Side-chain changes in a minibinder against a YCII-related protein

The target is a YCII-related domain-containing protein from Ignavibacteriota: MHFIIIARDFKDEKALERRMAARTEHLKNADKLREEGKLVYAAALLNEEGKMAGSIMAVNFDSEAELNETWIKNEPYVLGKVWETVEINKAAPAPVTQDRK

The starting design is a minibinder of 94 residues: SEEEEEEAELELELLLEAMFEEFRERGLSEEEARRKVRRGRRVFRRAMREASENEGDLEAEFRIMRRFNRQMARVMGMSVSEFAEMKEEVAPAY

This is the structural model for those sequences.
């Protein structure tokens, strides 16, 4: 089942420091999802000044319950108070975006 | 994984290059800039060892990385926020 995760960072003056503190663990966790075939695409969302303000991640999980229990519950950016909001959107990927391998 | 380690090592080298260029732009001699970059490399290596020794303890890993970011900012003579921006320009994260 395909999901689009849209996360928005906290905007207080310490938010970037928290993101930098959690960055290594976040990337290790994302790499584990990729190795398990669960991570399709990821990018930092930028504000009008070109600064990081959030994240988008396209993922595959069997259910939203599994996604929450096995990932979001312990996500380093969630536990480290980097992401203020996390939208979980069930999605149907378009055929033209499918891997041709 | 081997790919994960290779990416981390490349990221470190890109960061150290950016630090060297920044010091040179400020007017430090090549010798002074390289000395500061060597200090930064030692700070990075110590933080990675400490994080490895505390693998699985997320609070300890966050604390170690906060200390690392503060120590690197001190090496650079900039605020932690300024250092964070520099690091993201070198190796953006999602």
């Amino acid at each position: 089942m395909h999901f689009i995760i849209i996360a928005r960072d906290f905007k207080d003056e310490k938010a970037l420091e928290r993101r930098m503190a959690a960055r290594t663990e976040h990337l290790k966790n994302a790499d584990k999802l990729r190795e398990e075939g669960k991570l399709v695409y990821a990018a930092a969302l930028l504000n009008e000044e070109g600064k990081m303000a959030g994240s988008i991640m396209a993922v595959n999980f069997d259910s939203e319950a599994e996604l929450n229990e096995t990932w979001i519950k312990n996500e380093p950016y969630v536990l480290g108070k980097v992401w203020e909001t996390v939208e979980i959107n069930k999605a149907a990927p378009a055929p033209v975006t499918q891997d041709r391998k | 994984s081997e790919e994960e380690e290779e990416e981390a090592e490349l990221e470190l080298e890109l960061l150290l290059e950016a630090m060297f260029e920044e010091f040179r732009e400020r007017g430090l001699s090549e010798e002074e800039a390289r000395r500061k970059v060597r200090r930064g490399r030692r700070v990075f290596r110590r933080a990675m060892r400490e994080a490895s020794e505390n693998e699985g303890d997320l609070e300890a890993e966050f604390r170690i990385m906060r200390r690392f970011n503060r120590q690197m900012a001190r090496v650079m003579g900039m605020s932690v926020s300024e250092f964070a921006e520099m690091k993201e320009e070198v190796a953006p994260a999602y």

The site centres on a helical stretch of the target, roughly Leu16 to Asp31, where nonpolar residues such as Met20 and Leu27 lie among the charged Glu17, Arg23, Glu25 and Lys28. Nearby are a strand carrying Ala42 and Ala43, a loop with Lys51 and Met52, and a helical patch from Pro76 to Gly80. The binder has four helices and a C-terminal loop.

All structures here are computed, and every verdict on binding is a prediction from scoring a modelled interface, not a measurement. Each trial starts from the best design so far, called the reference, and is compared with it.

Trial 1 makes the change Phe62Leu in helix 3, where the ring rests against target Ala22, Pro76 and Gly80. The variant scores below the reference. It cannot be placed reliably on the target, perhaps because leucine, though hydrophobic, lacks the ring's broad face.

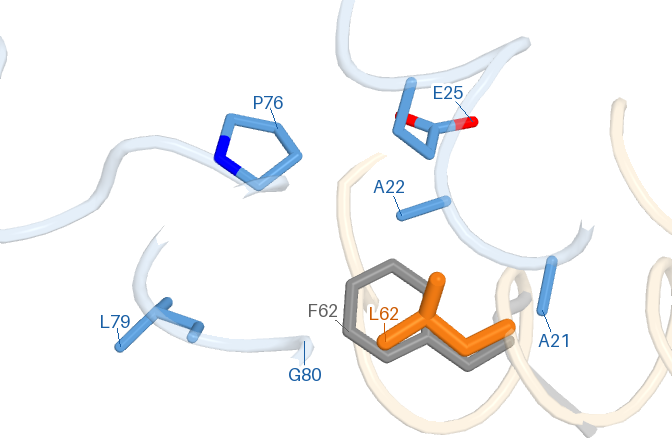
Phe62Leu overlaid on the earlier pose, with the old side chain gray, the new one orange and target residues, including Ala22, Pro76 and Gly80, blue. Dashes in these pictures mark polar contacts in a single prediction; the text follows the consensus of the predictions, so the two can differ.

Trial 2 combines Phe62Tyr, at the same patch, with Glu3Val in helix 1, where the glutamate has no consistent target contact. The pair scores below the reference. Its position on the target is uncertain, and the effects of the two changes cannot be separated.

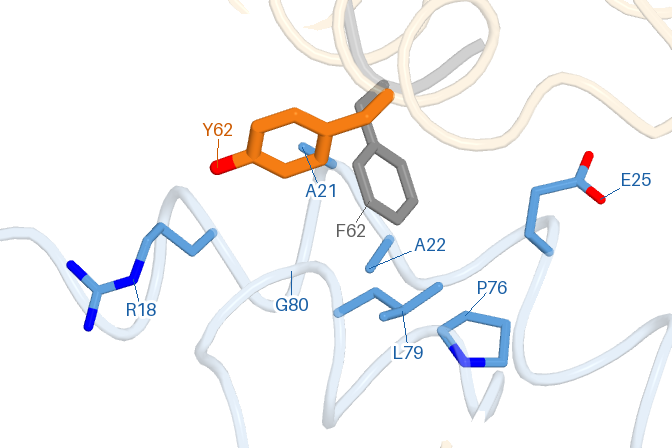
Phe62Tyr with target Ala22, Pro76 and Gly80.

In trial 3, Ala93Leu enlarges a terminal-loop residue that lies against target Arg23 and Leu27. It scores below the reference. No dependable pose emerges, so crowding by the larger side chain is only a possible reason.

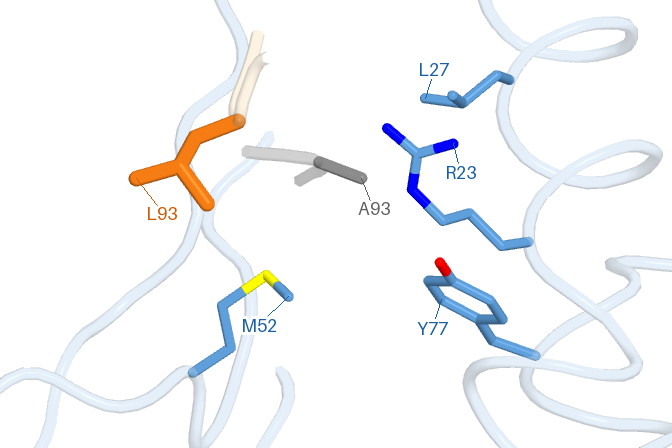
Ala93Leu with target Arg23, Leu27 and Met52.

Trial 4 pairs Phe62Asn with Arg66Gln in helix 3, replacing the ring over target Pro76 and an arginine that grazes target Ala21. The result is below the reference. The binding mode is unresolved, but a small polar amide is plausibly a poor match for the nonpolar patch.

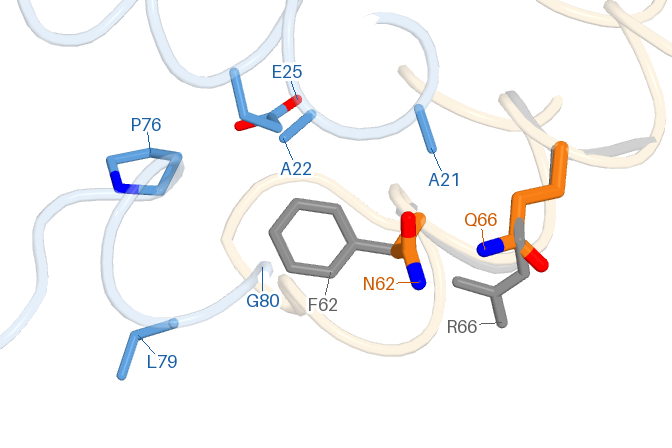
Phe62Asn and Arg66Gln overlaid on the earlier pose, near target Ala21, Ala22 and Pro76.

Trial 5, Phe62Ser, exchanges the ring on target Ala22, Pro76 and Gly80 for a short hydroxyl side chain. This scores below the reference. The model settles on no clear placement, and serine is probably too small to cover that surface.

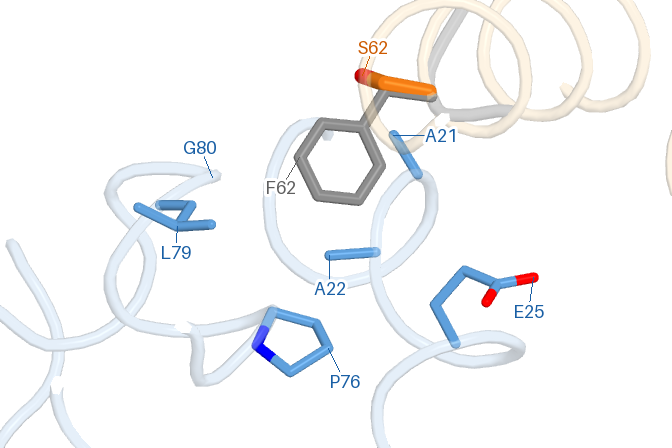
Phe62Ser overlaid on the earlier pose, near target Ala22, Pro76 and Gly80.

Trial 6 introduces Ala51Tyr in helix 2, where the alanine makes no regular contact with the target. The variant scores above the reference and replaces it. Tyr51 lies against target Thr24 and Glu25 and hydrogen-bonds to Glu25, so the gain likely comes from reaching unused surface. Elsewhere, binder Arg70 gains a salt bridge to target Glu17, and binder Glu85 packs against target Lys51.

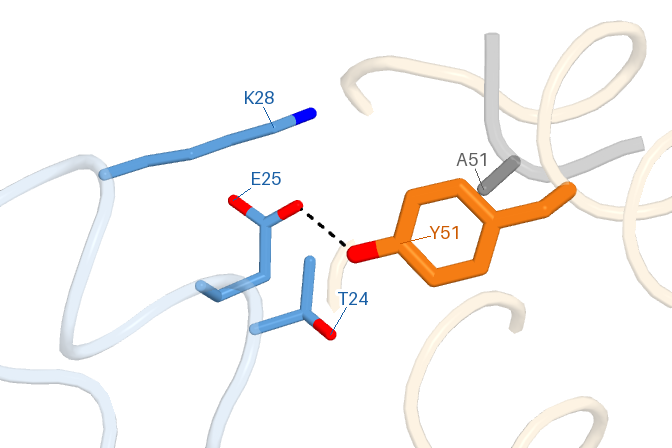
Ala51Tyr with target Thr24, Glu25 and Lys28.

In trial 7, Phe62Ile puts a branched aliphatic side chain where the ring meets target Ala22, Pro76 and Gly80. It scores far below the reference. There is no trustworthy pose to inspect, but together with the leucine result this suggests that hydrophobicity alone is not enough here.

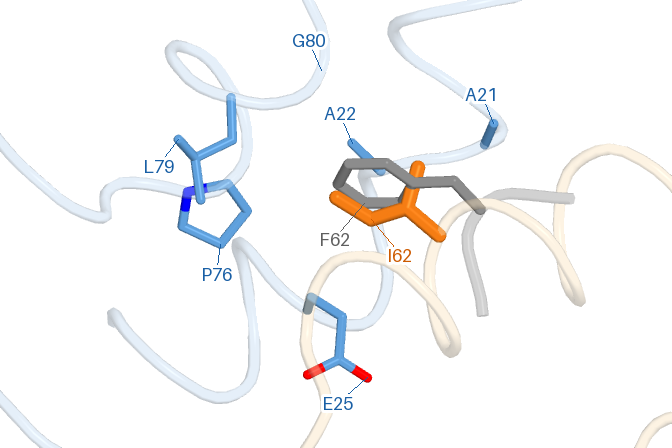
Phe62Ile with target Ala22, Pro76 and Gly80.

Trial 8 combines Glu88Gln in helix 4 with Tyr94Phe at the C-terminus. Glu88 touches target Met20 and Met52, while Tyr94 sits on target Leu27, Ala30, Ala42 and Ala43 and makes a backbone hydrogen bond to target His26. The pair scores above the reference, and both changes are kept. Gln88 touches only Met52. Phe94 retains the tyrosine's contacts and adds packing against target His26 and Met57. Losing the hydroxyl may suit this largely nonpolar pocket, though neither change is tested alone.

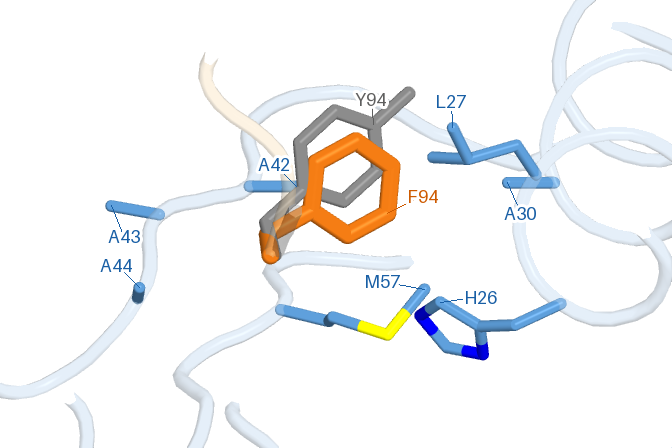
Tyr94Phe with target His26, Leu27, Ala42 and Met57.

Trial 9 makes Leu58Ile in helix 3 and Lys87Glu in helix 4. Leu58 contacts target Glu25 and Leu79, and Lys87 lies on target Met20, near the like-charged target Arg23. Together they score below the reference. Ile58 adds target Pro76 to its contacts and Glu87 forms a salt bridge with Arg23, but binder Glu11 loses its own bridge to that arginine. The new ion pair may simply displace an existing one, though either change could be responsible.

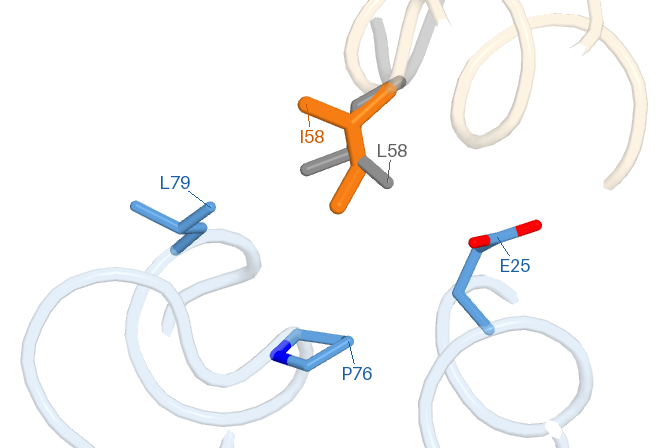
Leu58Ile with target Glu25, Pro76 and Leu79.

Trial 10, Glu61Arg, reverses the charge of a helix 3 residue that touches target Glu25. Scoring above the reference, it is carried forward. Arg61 makes a salt bridge with Glu25, and turning repulsion into attraction apparently outweighs its closeness to target Lys28.

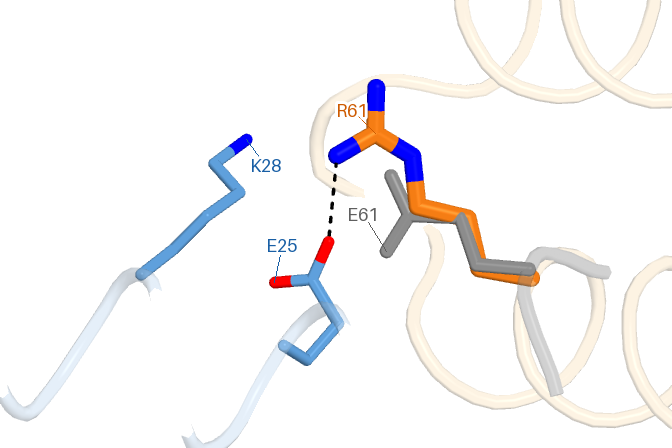
Glu61Arg with target Glu25 and Lys28.

Trial 11 applies Phe62Tyr alone, adding a hydroxyl to the ring on target Ala22, Pro76 and Gly80. The design scores below the reference. Tyr62 still touches Ala22 and Gly80 but trades packing on Pro76 for a hydrogen bond to its backbone. That bond may not repay the lost packing and the cost of taking a hydroxyl out of water.

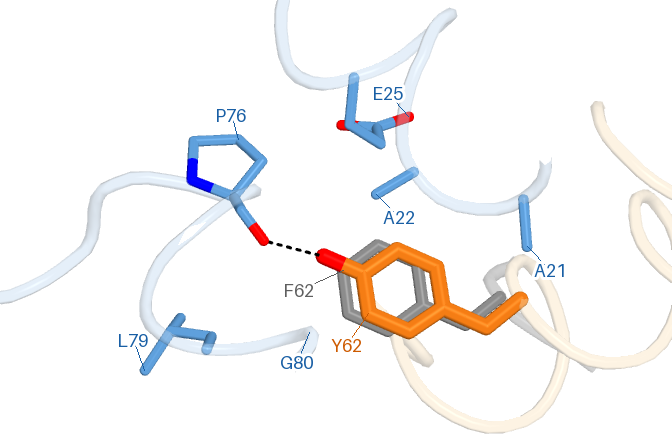
Phe62Tyr with target Ala22, Pro76 and Gly80.

In trial 12, Val80Leu lengthens a helix 4 side chain resting on target Glu17. It scores about level with the reference and is not kept. Leu80 has the same partner, while binder Phe83 takes over from Lys87 against target Met20, so there seems to be little net change in packing.

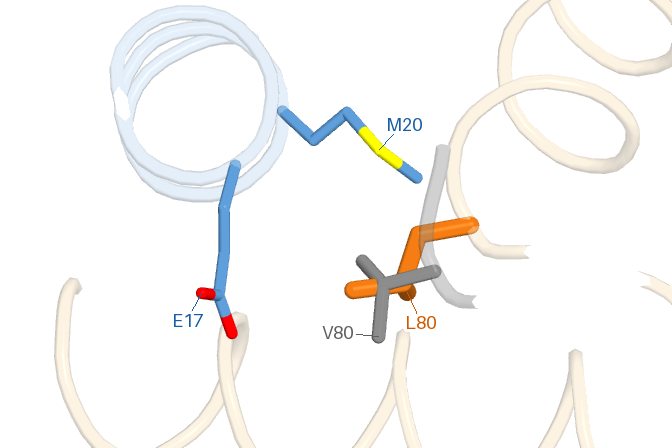
Val80Leu with target Glu17 and Met20.

Trial 13 makes Ala91Glu in the terminal loop, at a residue whose backbone hydrogen-bonds to target Arg23. The score is essentially unchanged, and the reference stays. Glu91 keeps that bond and adds a salt bridge to Arg23 as binder Glu11 loses its bridge. As in trial 9, the acidic side chains appear to compete for the arginine.

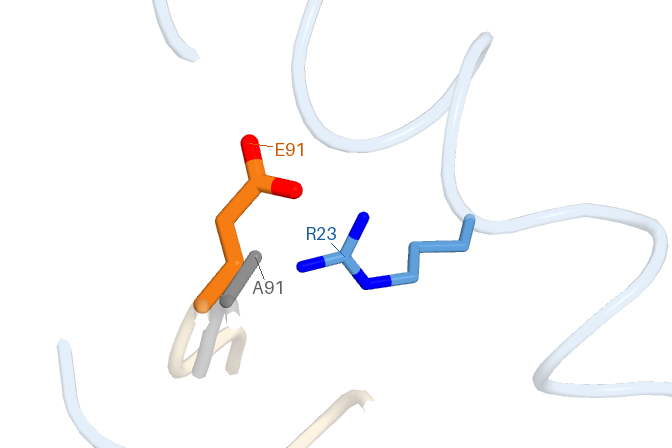
Ala91Glu with target Arg23.

Trial 14, Phe94Leu, replaces the ring in the pocket lined by target His26, Leu27, Ala30, Ala42, Ala43 and Met57. The variant falls far below the reference. Leu94 only brushes target Arg23, and binder Ala93 loses its packing on Arg23 and Leu27. The ring probably anchors the end of the loop.

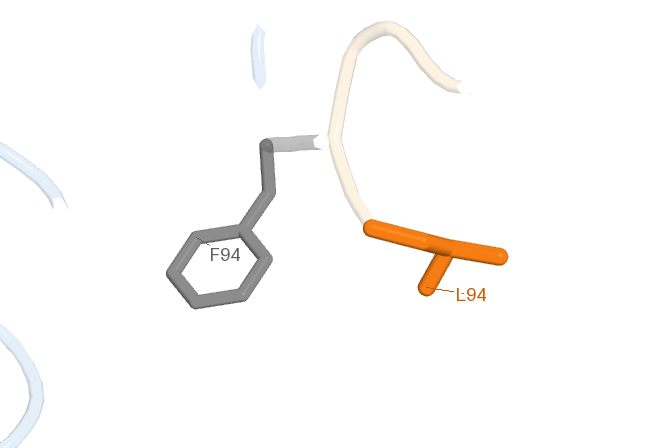
Phe94Leu, with the earlier binder overlaid on the new pose.

Trial 15 brings in Phe62Thr, a small branched side chain in place of the ring on target Ala22, Pro76 and Gly80. Its score is far below that of the reference. Thr62 reaches only target Ala21. Every substitution tried here is consistent with a patch that prefers a flat, wholly nonpolar ring.

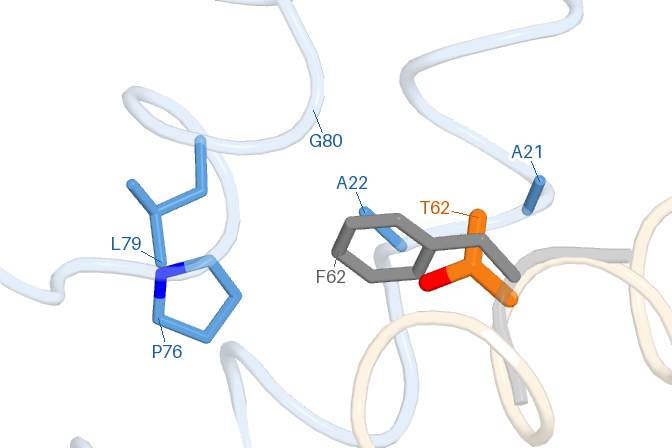
Phe62Thr with target Ala21, Ala22, Pro76 and Gly80.

Trial 16 combines Ala84Asp, where helix 4 meets target Leu16 and Met20, with Phe94Ile in the pocket around target Leu27. The combination scores below the reference. Asp84 sets a charge against the same nonpolar partners. Ile94 stays in the pocket but loses target Ala30 and Met57, and its backbone hydrogen bond moves from target His26 to Arg19. Either change could account for the drop.

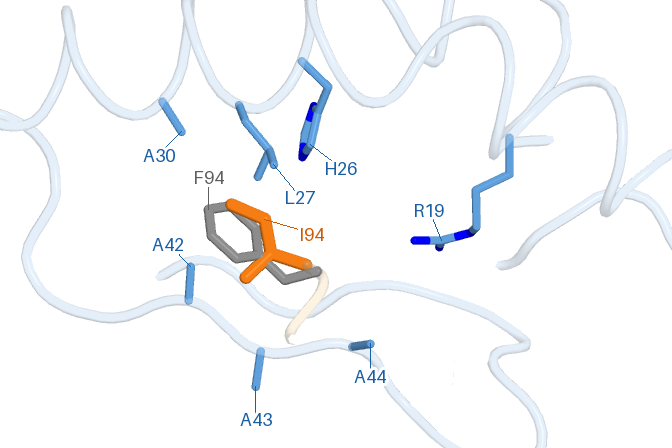
Phe94Ile with target Arg19, His26, Leu27 and Ala42.

In trial 17, Glu7Arg changes a helix 1 glutamate that sits close to target Asp31. This design scores above the reference and takes its place. Arg7 forms a salt bridge with Asp31, likely helping in the same way as Arg61, even though binder Glu3 now lies near the like-charged target Glu35.

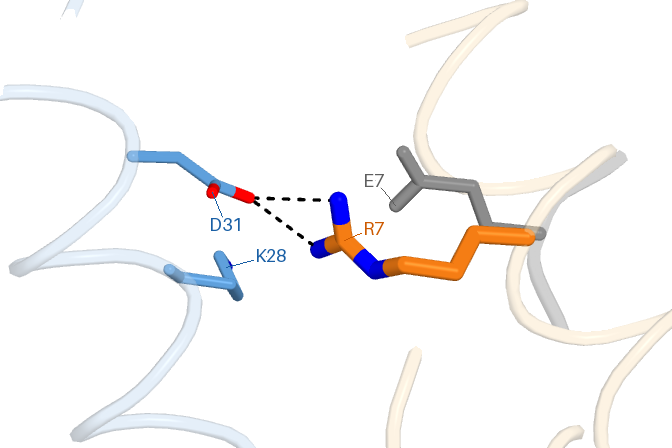
Glu7Arg with target Lys28 and Asp31.

Trial 18 pairs Glu4Gly in helix 1 with Phe68Ala in helix 3. Glu4 leans on target Lys28, whereas Phe68 has no persistent target contact. The pair scores above the reference, and both are kept. Gly4 just grazes target Asp31, Ala68 stays out of contact, and binder Tyr51 now reaches Lys28. Removing the glutamate may make room for the tyrosine, but the contacts do not show which change matters.

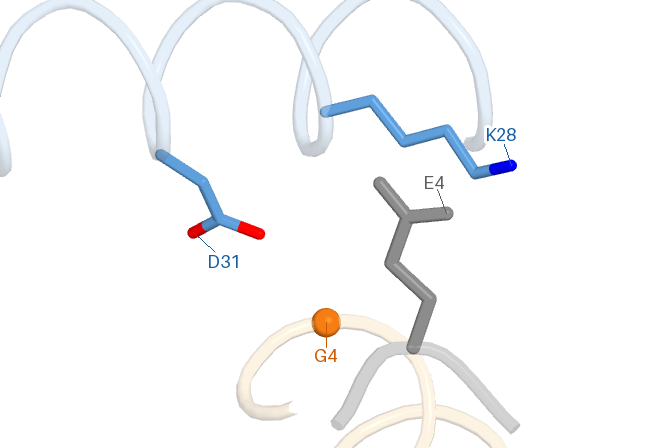
Glu4Gly with target Lys28 and Asp31.

Trial 19, Leu58Ser, shortens the helix 3 side chain that lies against target Glu25 and Leu79. It scores on a par with the reference and is not adopted. Ser58 hydrogen-bonds to Glu25 while binder Tyr51 loses that bond, and binder Phe62 picks up the contact with Leu79. These exchanges seem to cancel out.

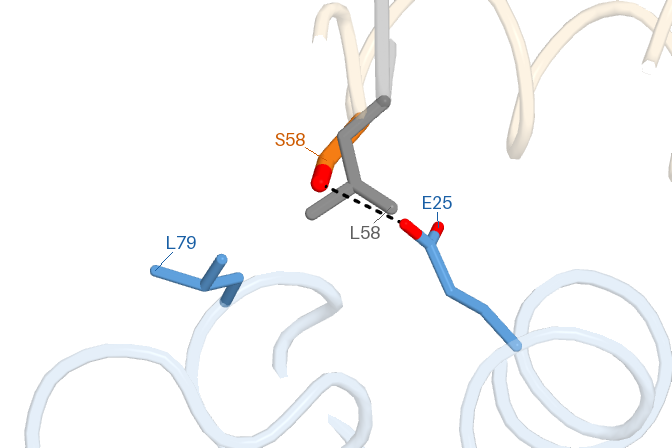
Leu58Ser with target Glu25 and Leu79.

The best design is the one from trial 18, carrying Glu4Gly, Glu7Arg, Ala51Tyr, Glu61Arg, Phe68Ala, Glu88Gln and Tyr94Phe. It scores far above the start in predicted binding, and its interface is modelled with confidence.

Final sequence: SEEGEERAELELELLLEAMFEEFRERGLSEEEARRKVRRGRRVFRRAMREYSENEGDLEARFRIMRRANRQMARVMGMSVSEFAEMKQEVAPAF

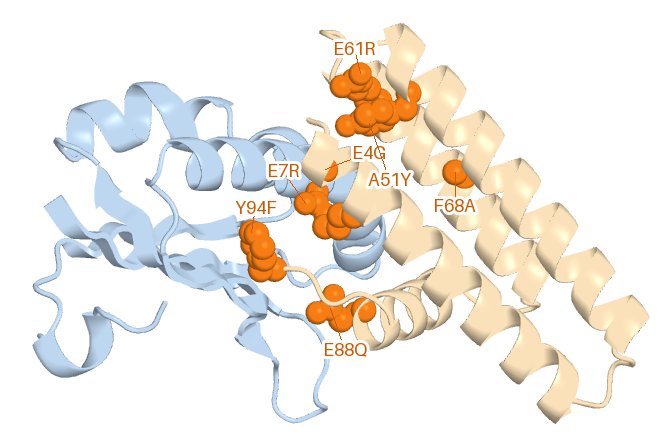
The final complex, with the target pale blue, the binder pale orange and side chains that differ from the start shown as orange spheres.

Against this target, the predictions favor a binder anchored by phenylalanines: one at position 62, over target Ala22, Pro76 and Gly80, and one at 94, in the pocket between target Leu27, Ala42 and Met57. They also favor a tyrosine at 51 that reaches target Thr24 and Glu25, and arginines at 7 and 61 opposite target Asp31 and Glu25. Alanine remains the safer choice at 93 and perhaps at 84, where the evidence comes only from a paired change. Positions 58, 80 and 91 tolerate the single changes tried.

The predictions argue against aliphatic replacements at either anchor, polar groups at binder position 62, and glutamates facing target Glu25 or Asp31. An extra acidic partner for target Arg23 brings no predicted gain in these trials, probably because binder Glu11 already fills that role.